# Side-chain replacements in a minibinder against GCS light chain

The target was the GCS light chain from Strongyloidea.

Target sequence: MPPILPGSSFTLHTGNLNNYLELVTRRHRNSSAEISAACKHLASTKIVFRMTESVFSPTTEVLQHTETDVKTTLKICLTSFSAEDVREAVRVTLETLQLGTLSQLIVSFPYDESADLSDEVWLEKVSPIWAAVEELVEKDIVHSIGVSDLDVDRLRLLRDASKEHPPTINHYSIDGCCAVPSELVEYAKSHDIQLLTHNDPRSFSLDADVLDSTDKITGLGTNLTNKWAARYTIWIRSRSVMAAKGYFVHFVRN

Starting binder sequence: MEKTLTKEEIPEELKEKIKEALKENGYEFEYDEGAVEVDGFYYFKSENALLQFNEDYEVLDVSPPF

Structure prediction before any mutation:
């Protein structure tokens, strides 16, 4: 395997978190805390990793040609307005998990960078990303598509600008006991948009200790920039159980 | 292994945790399904969410419905 050189990128795969005893016995405050706990666990237990096409996956991960009646979801947390990061996150997920499709894809745009933009400039920056998402739907790779943490104005803007496949999900943060605004509830209801809730902060960031854990796992040092993170879940419809949950965390080595 | 619990077989404490988890996420409680116990986890399906609990009945995940 060639090393990951400075300027190149790689992805860390946590494996199925349901298989890790420490993690299955405790509740994590949010996705960032869950990633941190998973990475610390993996680094401390000396689980051996295998790298395939720049994805580090634990060798204990059992990849099965399993249930055909599953719901697979992926939520991508972007740190920049990059359509290629969305395409890569989907590709890495499908290839690593040996899946043909995703049931549901949710894209979280960079929150802090979005907050400083006018709605017009914001739309210009997200439109190429949404075009990539629409292409995935057209290729029958992803069946249901959504966004995260959009207010009603930006949700309307993106839906109106979408050519064939507007978002039908808004995954809205209730972190800090925030209620979903009534205007957003009414808009979602009147346009058949699934309004879902989550408890992550709108501004996604990794805990700094993830870098130390990643170095212990990969040997690539701590001079890393996180480009995106993605959370997946796999539920078995016929049995109503979760088969897997895990993360992909993508870094550029500086 | 996997064990299906009828709604009558679900422990009362777990029922209260299911109700709390749904309410915390702004969802109405609906109770017409059983639960599944697998390897120390409990799983519950509702109209609005899929729920995972640990062996102490703490909610671990709230996922979109099927």
């Amino acid at each position: 395997m060639p090393p990951i050189l400075p300027g190149s990128s790689f992805t860390l795969h946590t494996g199925n978190l349901n298989n890790y005893l420490e993690l299955v016995t405790r509740r994590h405050r949010n996705s960032s805390a869950e990633i941190s706990a998973a990475c610390k666990h993996l680094a401390s237990t000396k689980i051996v990793f295998r790298m395939t096409e720049s994805v580090f996956s634990p060798t204990t991960e059992v990849l099965q040609h399993t249930e055909t009646d599953v719901k697979t979801t992926l939520k991508i947390c972007l740190t920049s307005f990059s359509a290629e990061d969305v395409r890569e996150a989907v590709r890495v997920t499908l290839e690593t998990l040996q899946l043909g499709t995703l049931s549901q894809l949710i894209v979280s745009f960079p929150y802090d960078e979005s907050a400083d933009l006018s709605d017009e400039v914001w739309l210009e920056k997200v439109s190429p990303i949404w075009a990539a998402v629409e292409e995935l739907v057209e290729k029958d790779i992803v069946h249901s598509i959504g966004v995260s943490d959009l207010d009603v104005d930006r949700l309307r803007l993106l839906r109106d600008a979408s050519k064939e496949h507007p978002p039908t999900i808004n995954h809205y943060s209730i972190d800090g006991c925030c209620a979903v605004p009534s205007e957003l509830v009414e808009y979602a209801k009147s346009h058949d948009i699934q309004l879902l809730t989550h408890n992550d902060p709108r501004s996604f960031s990794l805990d700094a200790d993830v870098l130390d854990s990643t170095d212990k796992i990969t040997g690539l040092g701590t001079n890393l920039t996180n480009k995106w993170a993605a959370r997946y879940t796999i539920w078995i419809r016929s049995r109503s159980v979760m088969a897997a949950k895990g993360y992909f965390v993508h870094f550029v080595r500086n | 292994m996997e064990k299906t619990l009828t709604k009558e077989e679900i422990p009362e404490e777990l029922k209260e945790k299911i109700k709390e988890a749904l309410k915390e996420n702004g969802y109405e409680f609906e109770y017409d399904e059983g639960a599944v116990e697998v390897d120390g986890f409990y799983y519950f399906k509702s109209e609005n969410a899929l729920l995972q609990f640990n062996e102490d009945y703490e909610v671990l995940d709230v996922s979109p419905p099927f």

All structures and binding outcomes described here were computed, not measured.

## Round 1: K45E, L51A and P65H

Binder strand residues K45 and L51 grazed the target's S240 and W235, respectively, and the P65 backbone hydrogen-bonded to its K71. With K45E, L51A and P65H, computed binding went down sharply. E45 hydrogen-bonded to S240 and the H65 backbone to Q194, but binder residues 51, 63 and 66 all left W235, which may have outweighed those bonds.

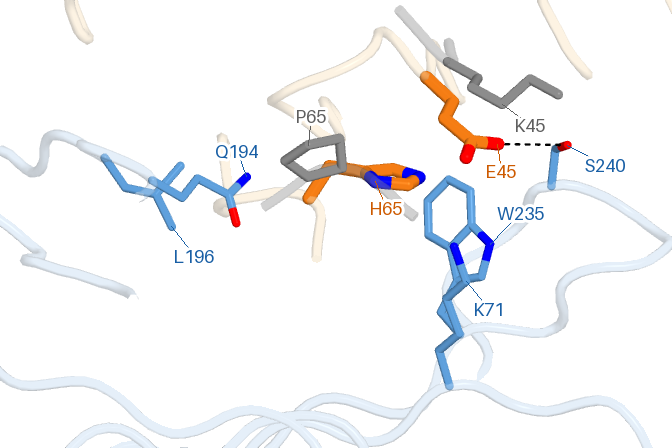
P65H and K45E near target K71, Q194, W235 and S240, with old side chains gray, new ones orange and target residues blue. These views use one predicted model apiece and draw its polar contacts as dashes; the description keeps to bonds found in a majority of the models.

## Round 2: Y27F, Y57G and V59A

The binder's Y27 hydrogen-bonded to the backbone of target T197, Y57 had no lasting contact, and V59 brushed target R27. Combining Y27F, Y57G and V59A gave a much poorer predicted binder. It could not be placed reliably on the target, so contacts offered no explanation.

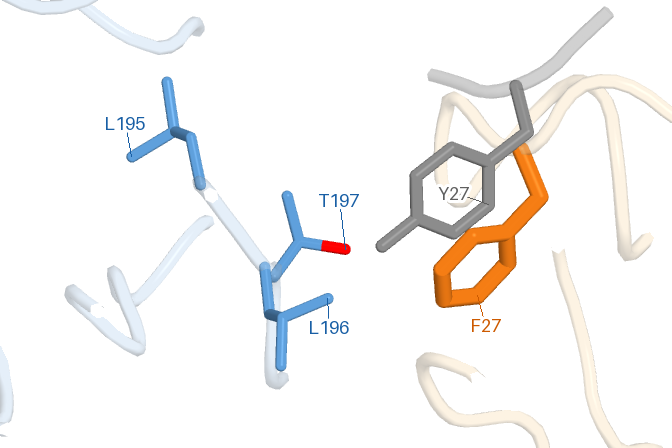
Y27F, laid onto the earlier pose, beside target L195, L196 and T197.

## Round 3: L50R and E55Y

L50R replaced a binder strand leucine resting on target W235, and E55Y changed a loop residue without stable contacts. The variant was predicted to bind far more weakly. R50 kept W235 and hydrogen-bonded to target S240, but binder Y27 lost its bond to T197. A positive charge may fit poorly near the target's K71 and R237.

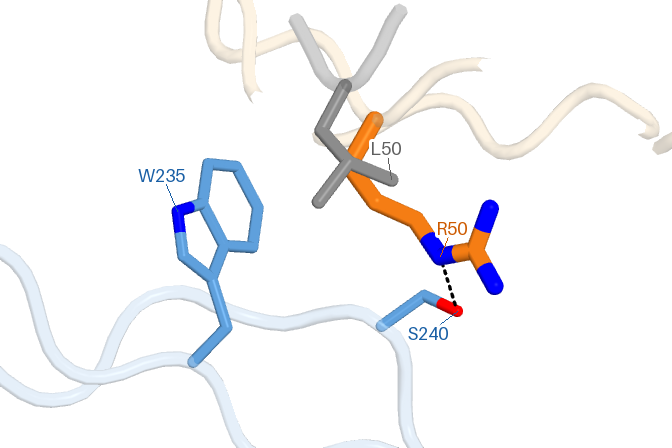
L50R beside target W235 and S240.

## Round 4: Y27L and L50Q

Y27L and L50Q altered the binder residues that met the target's T197 backbone and W235 ring. Computed binding fell steeply, and no dependable complex emerged. Glutamine may cover tryptophan less well than leucine does, although the two replacements could not be separated.

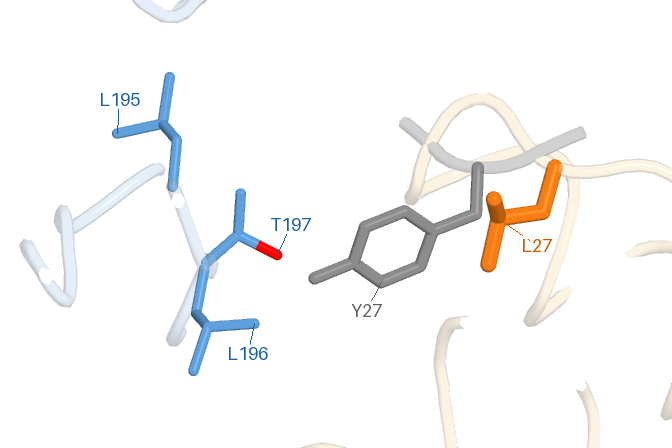
Y27L, overlaid on the earlier pose, near target L195, L196 and T197.

## Round 5: V36S, L51M and F66M

Binder V36 lay against target V241, L51 skimmed W235, and the terminal F66 touched K71, W235, R237 and S240. V36S, L51M and F66M together made a far poorer predicted binder. Its placement was uncertain; giving up a hydrophobic valine and an aromatic ring may have loosened the interface.

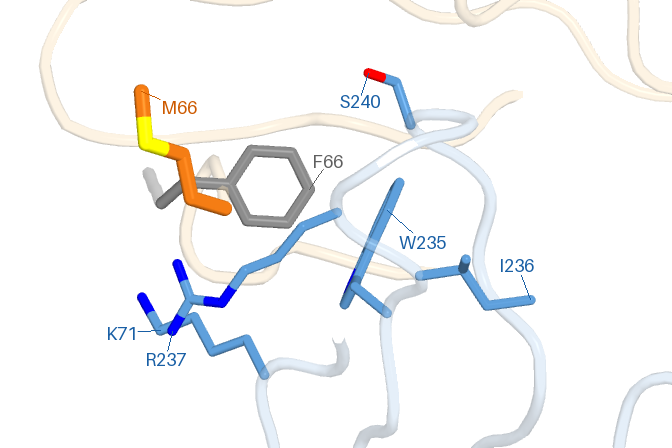
F66M, superimposed on the earlier pose, near target K71, W235, R237 and S240.

## Round 6: Y43M and Q52T

On the binder's sheet, Y43 covered target W235, V241 and M242, while Q52 touched M242 and hydrogen-bonded to N18 and K245. With Y43M and Q52T, the design was predicted to bind much more weakly and had no trustworthy docking position. Methionine lacks tyrosine's flat face and threonine lacks glutamine's reach, so either could have contributed.

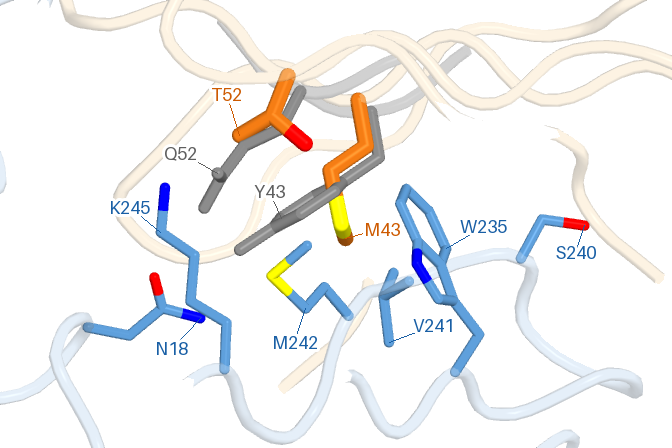
Y43M and Q52T, laid onto the earlier pose, near target N18, W235, V241, M242 and K245.

## Round 7: Y27F, F41L and S63E

Binder Y27 bonded to the target's T197 backbone, F41 leaned on its N18 and V24, and S63 touched and hydrogen-bonded to W235. Y27F, F41L and S63E produced a better predicted binder, which became the current lead.

F27 settled against target L196, and L41 against V24 and T25. E63 formed a salt bridge with K71 and hydrogen bonds to T233 and W235. Its longer, charged side chain plausibly suited this site, though the credit was shared. Y27F, also present in round 2, was evidently tolerable in this combination.

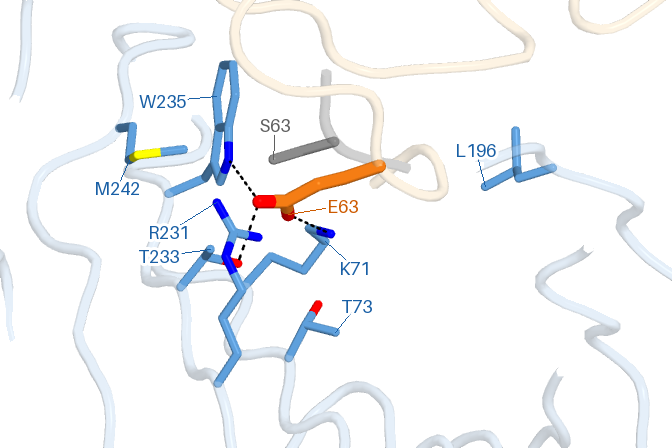
S63E among target K71, T73, T233 and W235.

## Round 8: G26F and P65A

G26F and P65A changed two binder loop positions: a glycine without persistent contacts, and a proline whose backbone now bonded to target Q104. Computed binding went up, and both replacements were carried forward. F26 nestled against target V180, V185 and L195, while the A65 backbone bonded to R237. Covering that hydrophobic patch was a likely benefit, but G26F was never tested alone.

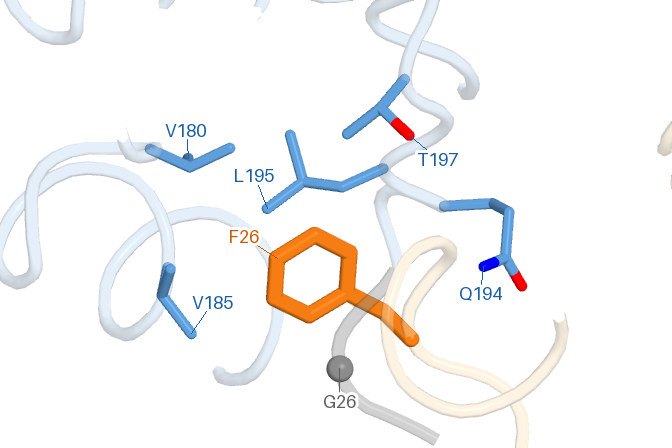
G26F beside target V180, V185, L195 and T197.

## Round 9: Y31L and K45E

Binder Y31 made no regular target contact, whereas K45 touched target S240 and bonded to the R237 backbone. After Y31L and K45E, computed binding was essentially unchanged, and the current lead stood. E45 formed a salt bridge with R237 and a hydrogen bond to S240, while L31 stayed uninvolved. Any gain may have been offset by Y31L or by binder D39 leaving target L21.

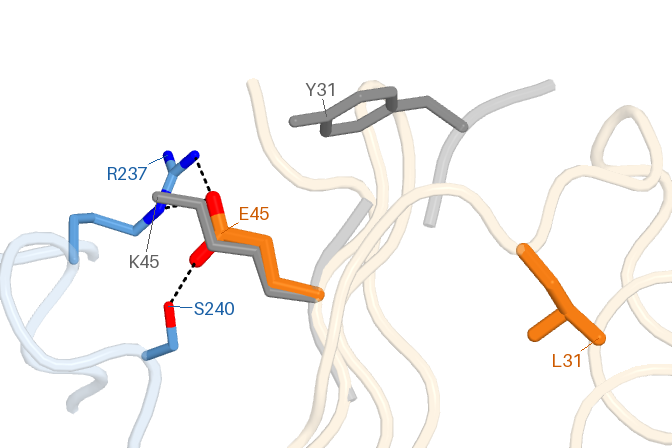
K45E and Y31L, with target R237 and S240.

## Round 10: E2I, L41F and L50E

The binder's E2 formed a salt bridge with target R239, L41 contacted V24 and T25, and L50 sat on W235. E2I, L41F and L50E sent computed binding far down. I2 touched R239 and V241, F41 kept the same partners, and E50 paired with K71 while still touching W235. That new pairing apparently could not repay the lost R239 bridge and binder V36's departure from V241.

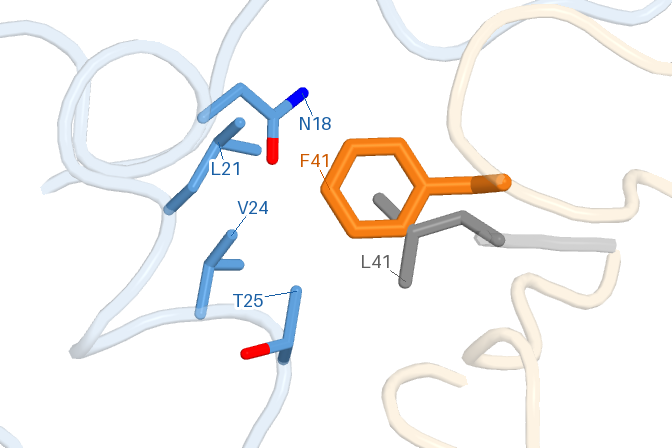
L41F beside target N18, L21, V24 and T25.

## Round 11: V36N, K45I and N54Y

Binder V36 touched target V241, while K45 and N54 bonded to the backbones of target R237 and T25. The design carrying V36N, K45I and N54Y was a poorer predicted binder. N36 bonded instead to the R239 and S240 backbone, I45 lay against W235, R237 and S240, and Y54 against T25 and R27. The new contacts seemingly did not match the hydrophobic packing and hydrogen bonds they displaced.

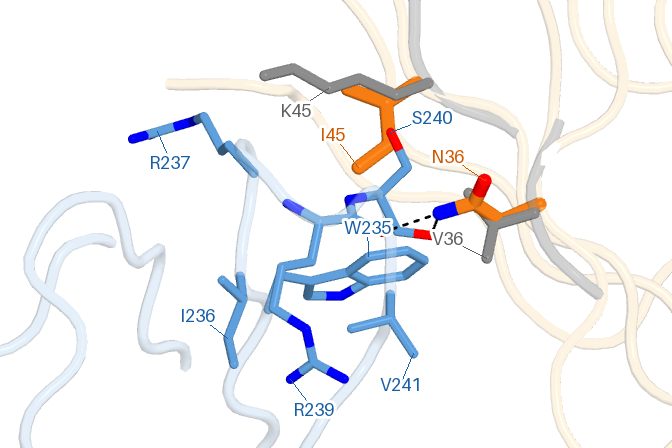
K45I and V36N near target W235, R237, R239, S240 and V241.

## Round 12: E9Q and F44V

E9Q and F44V altered a binder loop and a strand at positions with no sustained target contact. The variant was predicted to bind about as tightly as the current lead, which was retained. Neither new residue engaged the target, consistent with the unchanged result.

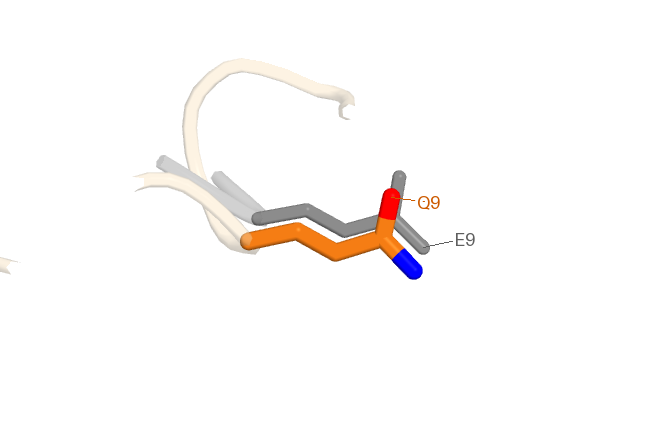
E9Q, with no target residue close enough to draw.

## Round 13: K45E and V59A

Binder K45 still met the target's R237 backbone and S240, and V59 only grazed its R27. With K45E and V59A, the design was predicted to bind more tightly and became the current lead.

E45 packed against R237 and S240, forming a salt bridge with the first and a hydrogen bond with the second; A59 remained marginal. Binder E28 also paired with target K189, and the binder's S46 backbone bonded to R237. An acid should suit an arginine neighbour better than lysine does, yet K45E brought no overall gain in rounds 1 and 9, so the accompanying replacements apparently mattered.

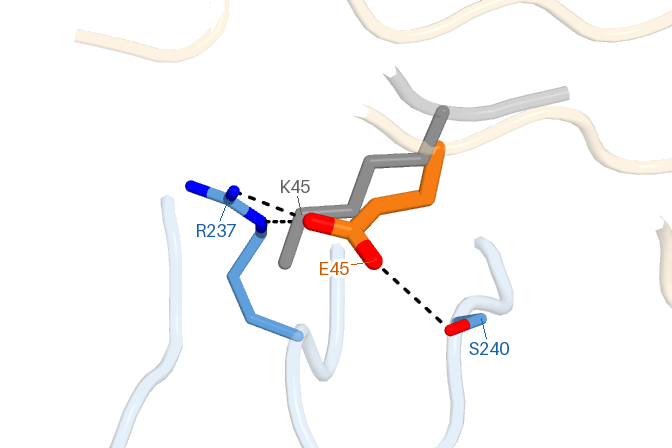
K45E beside target R237 and S240.

## Round 14: D39Y and E63Q

Binder D39 touched target L21, and E63 paired with K71 while hydrogen-bonding to T233 and W235. D39Y and E63Q yielded a much poorer predicted binder, whose position on the target was unresolved. Glutamine cannot form the K71 salt bridge, although the bulky tyrosine could also have been responsible.

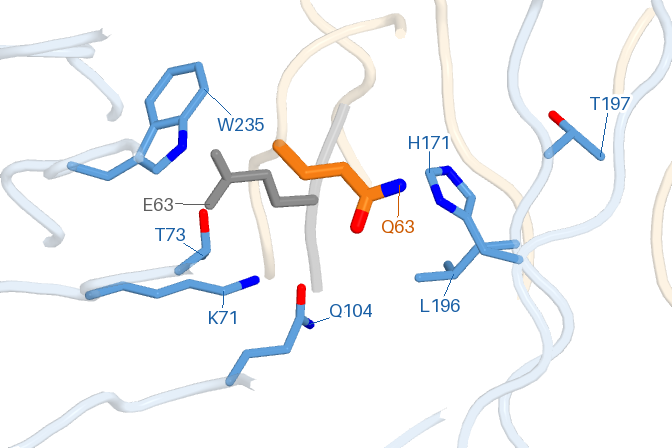
E63Q near target K71, T73, Q104 and W235.

## Round 15: E28M, L41E and E45R

The binder's E28 and E45 formed salt bridges with target K189 and R237, and L41 rested on V24 and T25. Computed binding dropped heavily with E28M, L41E and E45R, and no credible arrangement was found. Removing those charge pairs, setting arginine beside arginine and placing an acid against valine could each have been costly.

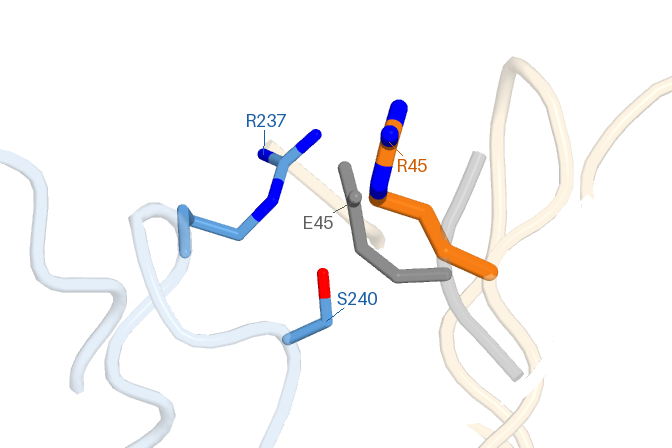
E45R, overlaid on the earlier pose, beside target R237 and S240.

## Round 16: V36E, L41F and N54W

Binder V36 met target V241, L41 met V24 and T25, and N54 bonded to the T25 backbone. The V36E, L41F and N54W variant was predicted to bind far more weakly. Without a reliable complex the cause remained open, but a charge facing V241 or added bulk near T25 may have interfered.

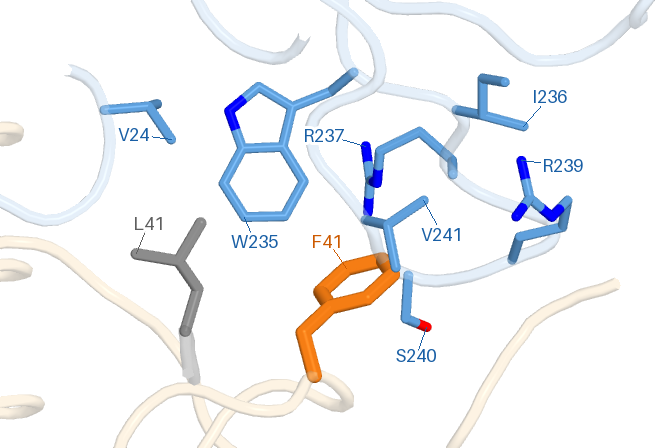
L41F, superimposed on the earlier pose, with target V24, W235 and V241.

## What the predictions favored

The best design came from round 13 and carried G26F, Y27F, F41L, K45E, S63E, V59A and P65A. It was a far better predicted binder than the starting design, with a confidently modelled interface.

Final binder sequence: MEKTLTKEEIPEELKEKIKEALKENFFEFEYDEGAVEVDGLYYFESENALLQFNEDYEALDVEPAF

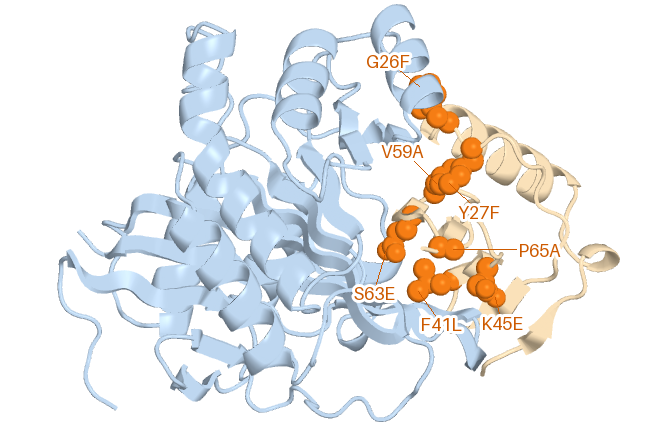
The final complex, with the target pale blue, the binder pale orange and side chains differing from the start as orange spheres.

Although replacements were always tested in groups, the predictions favored a hydrophobic centre bordered by acids. Binder V36, Y43 and L50 covered the target's W235, V241 and M242. Phenylalanines at binder positions 26 and 27 met target V180, V185, L195 and L196, and leucine at 41 suited V24 and T25. Binder E2, E28, E45, D61 and E63 paired with target R239, K189, R237, R231 and K71, respectively, while the binder's N25 and N54 supplied hydrogen bonds to target T197 and T25.

The predictions argued against polar or charged residues at binder positions 36 and 50, arginine at 45, large aromatics at 54, and giving up Y43 or the acids at 2, 28 and 63.